Scientist: The target is an MPN domain-containing protein from Bacteroidales: MQIRSSQDIAKVMAVAFEDCMEHHEEVSVLFLNRQNRVLGISTISKGGMNEATVDIRIILQTALKVHSAGIALSHNHPAGTALPSSQDIELTRKIKMGCQAIGIDLLDHLIITSDSYSSFADEGLL

The starting binder is a nanobody, numbered sequentially: QVQLVESGGGSVQAGGSLRLSCAASGQTSSINVFGWFRQAPGKEREGVAALATSNGRTYYADSVKGRFTVSLDNAKNTVYLQMNSLKPEDTALYYCAADVTGDVLSLEPEVYDYWGQGTQVTVSA

Predicted structure:
Amino acid sequence: MQIRSSQDIAKVMAVAFEDCMEHHEEVSVLFLNRQNRVLGISTISKGGMNEATVDIRIILQTALKVHSAGIALSHNHPAGTALPSSQDIELTRKIKMGCQAIGIDLLDHLIITSDSYSSFADEGLL
Amino acid sequence: QVQLVESGGGSVQAGGSLRLSCAASGQTSSINVFGWFRQAPGKEREGVAALATSNGRTYYADSVKGRFTVSLDNAKNTVYLQMNSLKPEDTALYYCAADVTGDVLSLEPEVYDYWGQGTQVTVSA
């Protein structure tokens, strides 16, 4: 599958959150090659977007293992708002710094709810 | 160590169905992802479907979406590939694979640590 927009990321990632959407937060990473084709998807946290449950080293290690050129983050908000928290913003910045250090692009971070999503890239938050 | 044994291959006419099985043995609790791959003569091995053992989530190649379904029986440590609406283009040697080091739903063969010997699927026009 080739990714052309945040809507494409949202479609792929909506399946990943289907069974947890209104119950609890999960964090998933989409791995992409240089042509923006999906290499794979990993669920990296079942406890939300915080440093206790999201290990940046695992994200970067996994991205290298599958030969990624870029990654996209996503997580769901069971409460139904697609607005990022201050924790979401800060952890995204750290992940972006880590990606830059090893030559991988952080292409986007999506916050997904049952009926909508928001995109850090679209909102100018990357 | 993990061993994977595929079965269920065979010959079928276009439009038919087959169900492949992959029995895992050994250190099966270490398996994070199962993958199904296929290789037609003269072509590269390509990913077909993947299944994560922790949550049952799946990922499919575009060429098989809606026709193939991967599933897991944890009690038997057996992963299945239900193949419906088969086409001659689906003719290939089908391999089961297991990833014990990562947790990535991936169609890239390099992700997988262990491989079966394969089972042949032949679809006639």

Colleague: All structures and binding outcomes here are computed, not measured.

Scientist: If the binder carried p.Thr101Gln, would its binding get stronger?

Colleague: No, predicted binding stays about the same. Thr101, in the binder's CDR3 loop, hydrogen-bonds to Lys65 on a target helix. Glutamine only grazes that lysine, so the bond seems to matter little. The starting design remains the baseline.

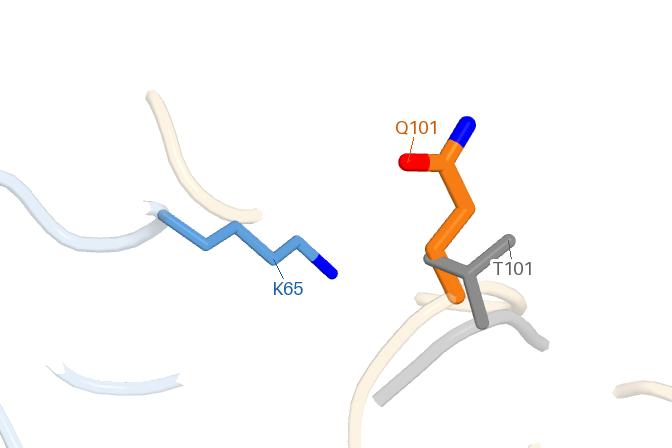
The p.Thr101Gln swap beside target Lys65, with the old side chain gray, the new one orange and the target blue. In every panel, a dashed line is a polar contact in that particular model; only those that persist from model to model count as bonds in the text.

Scientist: Suppose someone swapped in p.Glu110His. Would that be an upgrade?

Colleague: Yes, a large predicted upgrade, and it becomes the baseline. This CDR3 glutamate has no stable contact, whereas histidine rests against target Val66 and His67 and hydrogen-bonds to the Val66 backbone. A ring that can both pack and donate a hydrogen bond probably suits this spot.

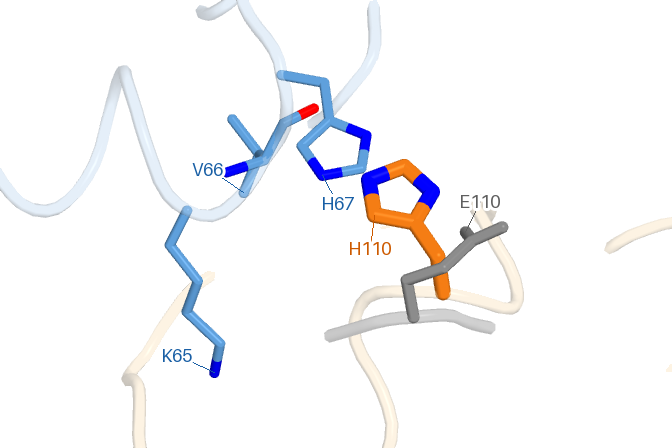
The p.Glu110His swap with target Lys65, Val66 and His67.

Scientist: What does p.Asp103Trp/p.Leu105Thr do to the interaction?

Colleague: It is predicted to loosen it greatly, so the baseline stays. Both CDR3 positions keep their backbone bonds to a target strand, at Ser42 and Ile41 respectively, but binder Arg57 loses its salt bridge to target Asp19. That loss may contribute, though neither swap can be singled out.

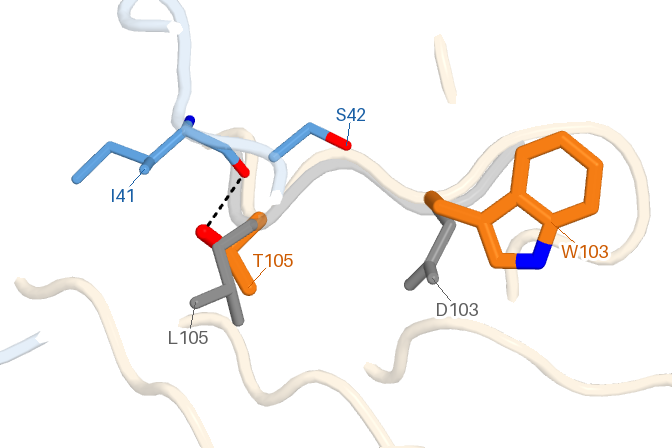
The p.Asp103Trp/p.Leu105Thr swaps with target Ile41 and Ser42.

Scientist: Does p.Tyr59Arg/p.Asp103Asn/p.Leu105Asp/p.Ser106Arg make it bind better?

Colleague: No, modelled binding is far worse, and the mutant is dropped. In the baseline, Tyr59 in CDR2 lies against target Val38 and Ile41, while the three CDR3 residues hydrogen-bond to target Ser42, Ile41 and Leu39. New charges may suit this largely nonpolar stretch poorly, but the mutant cannot be placed reliably, so its contacts are unknown.

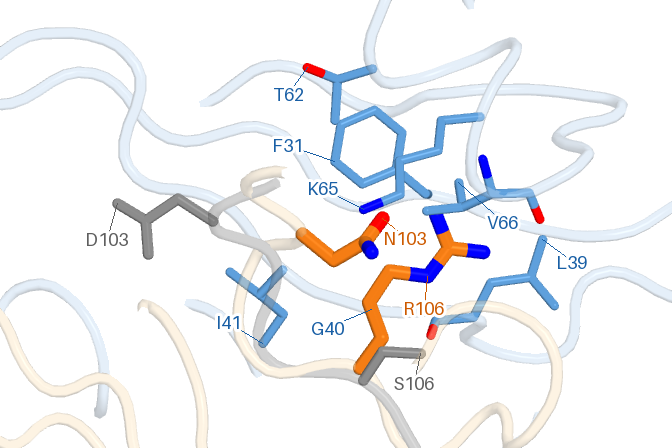
The p.Asp103Asn/p.Ser106Arg swaps laid onto the baseline's pose, near target Leu39, Gly40 and Ile41.

Scientist: Rate p.Tyr59Phe/p.Val111Asp: helps, hurts, or neutral?

Colleague: It hurts badly in the prediction, and neither swap is kept. Binder Phe59 retains the tyrosine's contacts and adds target Val12. In CDR3, Asp111 takes over valine's place against target Val66, and Ser106 loses its bond to target Leu39. A charge against a nonpolar side chain is a plausible cost, though the swaps are not tested separately.

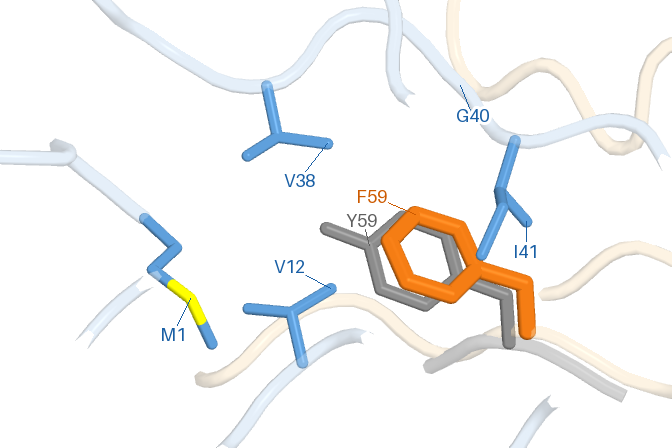
The p.Tyr59Phe swap with target Val12, Val38 and Ile41.

Scientist: If the binder carried p.Thr101Ile/p.Gly102Ile/p.Leu105Met/p.Ser106Thr, would binding get stronger?

Colleague: Yes, it is expected to strengthen, and all four swaps enter the baseline. Binder Gly102 only brushes target Lys65, but isoleucine settles against Gln61, Thr62 and Lys65 on that helix. Binder Met105 and Thr106 preserve the bonds to the target's Ile41 and Leu39 backbone. Target Lys65 loses its hydrogen bond with binder position 101 and its salt bridge with binder Asp99, so the added packing may outweigh those polar contacts.

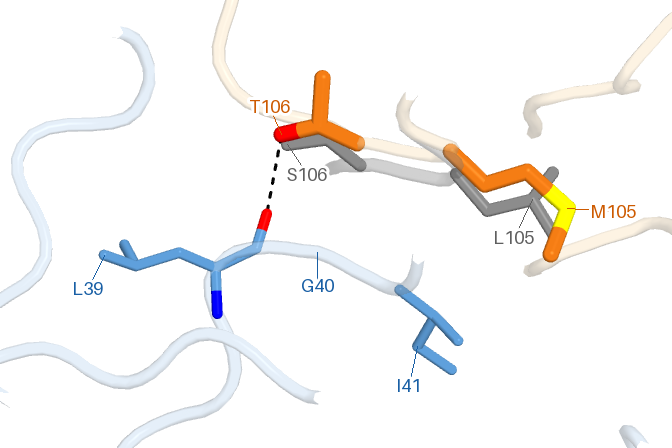
The p.Leu105Met/p.Ser106Thr swaps along target Leu39, Gly40 and Ile41.

Scientist: Would p.Arg57Glu/p.Val104Lys/p.Met105Val/p.Thr106Met be an upgrade?

Colleague: No, a steep predicted downgrade, leaving the baseline unchanged. Arg57 in CDR2 normally pairs with target Asp19 and Glu26, and binder Val104 nestles among target Phe31, Gly40, Ile41, Thr62 and Val66. Glutamate could repel those acids, and lysine would bring charge into a mostly hydrophobic patch. Both are inferences, as no trustworthy bound arrangement emerges.

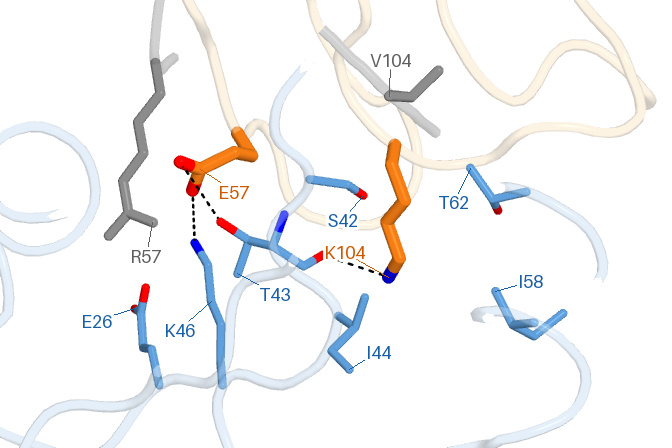
The p.Arg57Glu/p.Val104Lys swaps with target Glu26, Thr43 and Thr62.

Scientist: Say what p.Arg57Thr does to the interaction.

Colleague: It loosens the modelled interaction, so arginine stays. Besides its salt bridges, binder Arg57 hydrogen-bonds to target Thr43 and the Ala16 backbone. Threonine merely skims target Val15, and binder Tyr59 comes away from target Ile41. This site appears to need arginine's reach and positive charge.

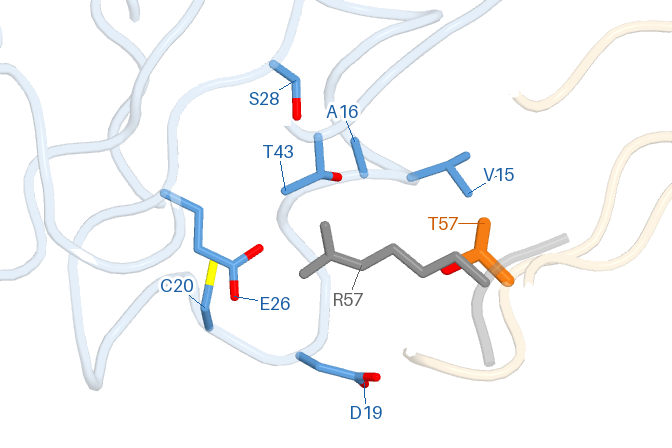
The p.Arg57Thr swap with target Val15, Ala16, Asp19, Glu26 and Thr43.

Scientist: Quick question: does p.Ile102Gly improve binding?

Colleague: No, computed binding is far worse, and the baseline keeps Ile102. Returning to glycine removes the packing against target Gln61, Thr62 and Lys65, and restoring binder Asp99's salt bridge to that lysine does not compensate. This single swap shows how much the side chain contributes here.

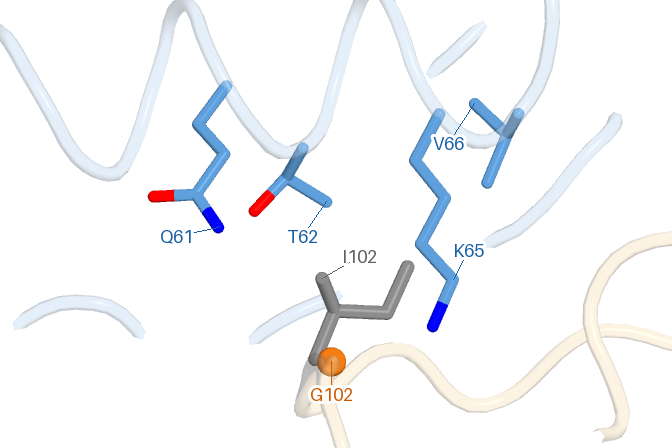
The p.Ile102Gly swap facing target Gln61, Thr62, Lys65 and Val66.

Scientist: Does p.Tyr59Lys/p.Ile102Val help, hurt, or make no difference?

Colleague: It hurts predicted binding and is set aside. Binder Lys59 loses the tyrosine's contact with target Ile41, while Val102 reaches the same target helix residues as isoleucine. The missing ring may be responsible, but the smaller valine could also play a part.

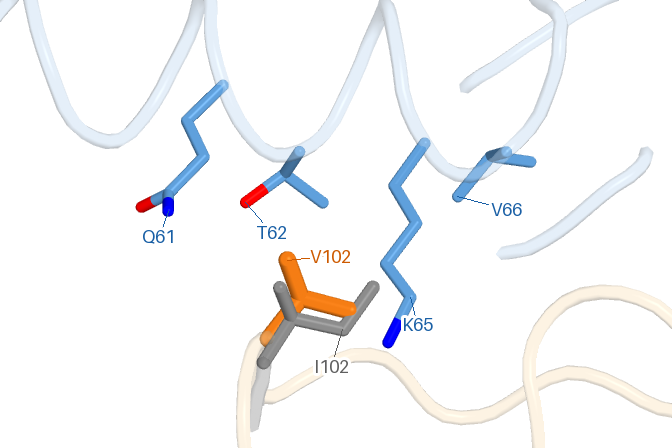
The p.Ile102Val swap with target Gln61, Thr62, Lys65 and Val66.

Scientist: With p.Met105Tyr, would the binder hold on more strongly?

Colleague: No, binding is predicted to weaken, so the binder keeps Met105. Tyrosine maintains the backbone-to-backbone bond with target Ile41 and even adds packing there. The contacts don't explain this result.

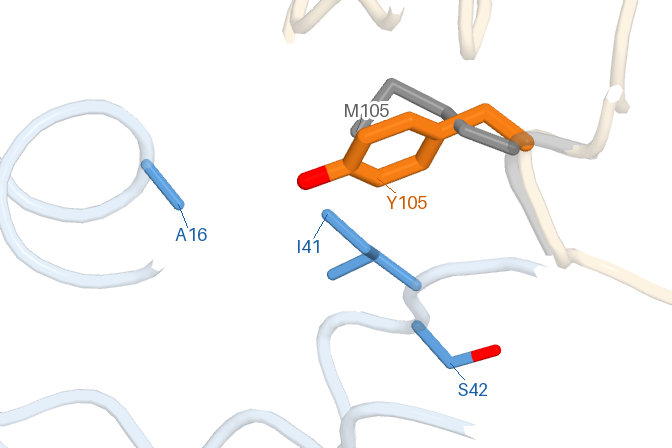
The p.Met105Tyr swap near target Ala16, Ile41 and Ser42.

Scientist: Suppose someone swapped in p.Tyr59Ile/p.Met105Gly. An upgrade?

Colleague: No, a large downgrade in the prediction, and the baseline stands. Binder Ile59 loses contact with target Ile41, though Gly105 keeps its backbone bond there. Binder Arg57 also loses its salt bridges, and His110 its packing against target Val66. Removing the ring or adding glycine's flexibility may unsettle the wider interface.

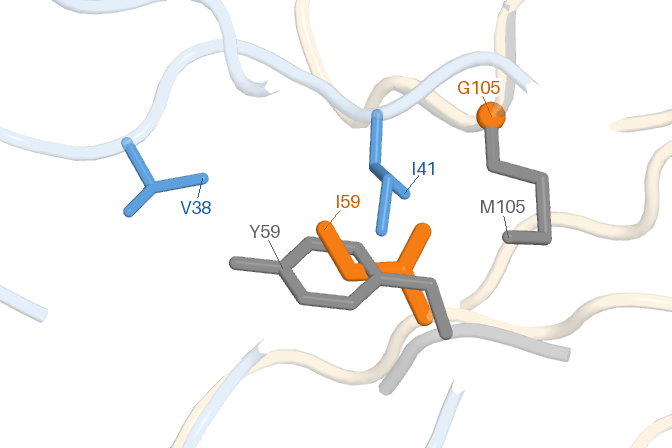
The p.Tyr59Ile/p.Met105Gly swaps with target Val38 and Ile41.

Scientist: What does p.Asn32Lys/p.Glu108Leu do to the interaction?

Colleague: It tightens the modelled interaction, and both swaps join the baseline. Position 32 in CDR1 makes no lasting contact either way. In CDR3, Glu108 lies against target Leu39, while leucine covers both Leu39 and Val66, and binder His110 and Val111 give up their packing on that valine. A better hydrophobic match is a likely reason, though the lysine's share is unknown.

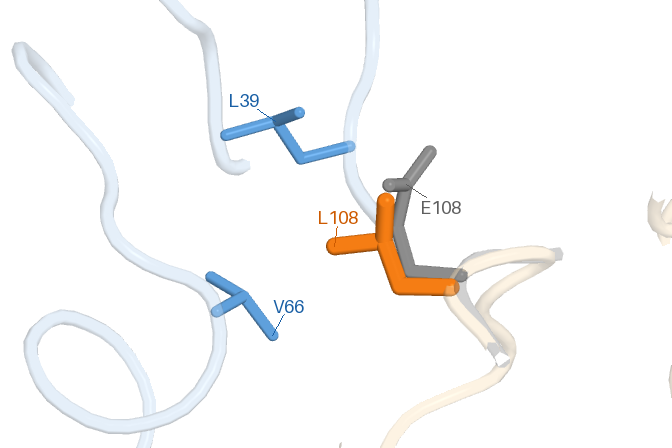
The p.Glu108Leu swap with target Leu39 and Val66.

Scientist: Does p.Ser54Thr/p.Thr106Asn/p.Leu107Ile/p.Val111Leu make it bind better?

Colleague: No, it is expected to bind far worse, so none carries forward. In the baseline, binder Ser54 and Thr106 hydrogen-bond to target Lys46 and Leu39, binder Leu107 grazes Leu39, and binder Val111 leans on target Lys65. The mutant's placement is too uncertain to reveal the cause.

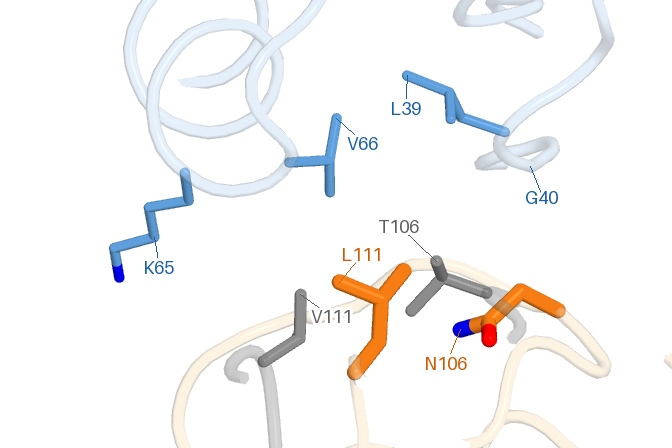
The p.Thr106Asn/p.Val111Leu swaps with target Leu39, Gly40, Lys65 and Val66.

Scientist: Rate p.Ile102Leu: helps, hurts, or neutral?

Colleague: Neutral, as predicted binding hardly changes, and isoleucine stays. Leucine still meets target Gln61 and Lys65 but misses Thr62, and binder Val104 loses contact with target Ile41. Similar nonpolar bulk apparently suffices.

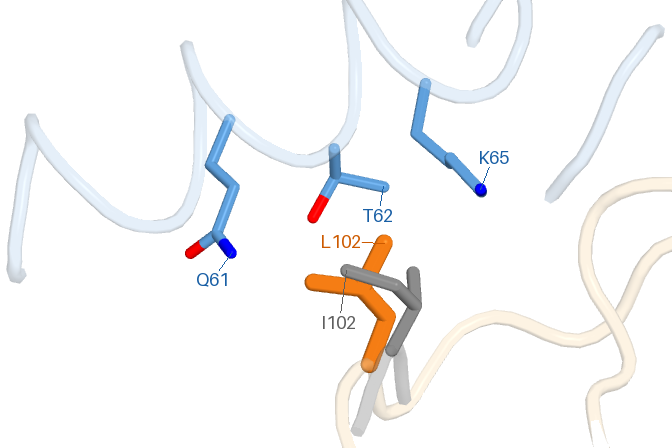
The p.Ile102Leu swap with target Gln61, Thr62 and Lys65.

Scientist: Which design is best overall?

Colleague: The one carrying p.Asn32Lys/p.Thr101Ile/p.Gly102Ile/p.Leu105Met/p.Ser106Thr/p.Glu108Leu/p.Glu110His, which has a confidently modelled interface and is predicted to bind far better than the start. Its sequence is: QVQLVESGGGSVQAGGSLRLSCAASGQTSSIKVFGWFRQAPGKEREGVAALATSNGRTYYADSVKGRFTVSLDNAKNTVYLQMNSLKPEDTALYYCAADVIIDVMTLLPHVYDYWGQGTQVTVSA

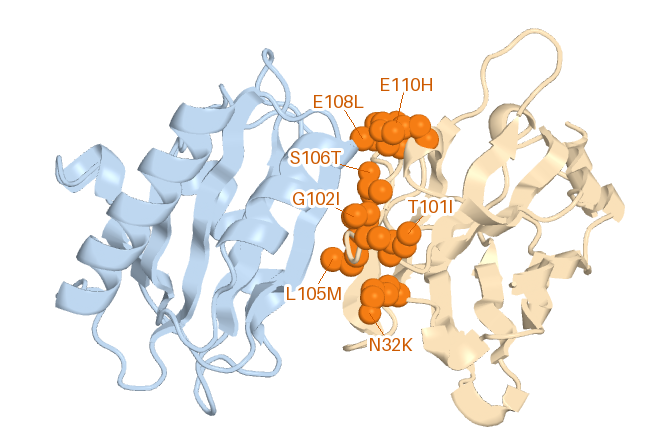
The whole final complex, with the target pale blue, the binder pale orange and side chains that differ from the start as orange spheres.

Scientist: So what does this target want from a binder?

Colleague: The predictions favor a CDR3 that hydrogen-bonds along the target's Leu39 to Ser42 strand, through binder Asp103, Met105 and Thr106, with nonpolar packing around it. That means binder Val104 by target Phe31, isoleucine or leucine at 102 against the target helix, and probably leucine at 108 over target Leu39 and Val66. They also favor binder His110 beside target His67 and, in CDR2, Arg57 reaching target Asp19 and Glu26, likely supported by Tyr59 on target Ile41.

They argue against glycine at binder position 102, threonine at 57 and tyrosine at 105. New charges at binder positions 59, 104, 105, 106 and 111 also look risky, though that evidence comes only from combined swaps.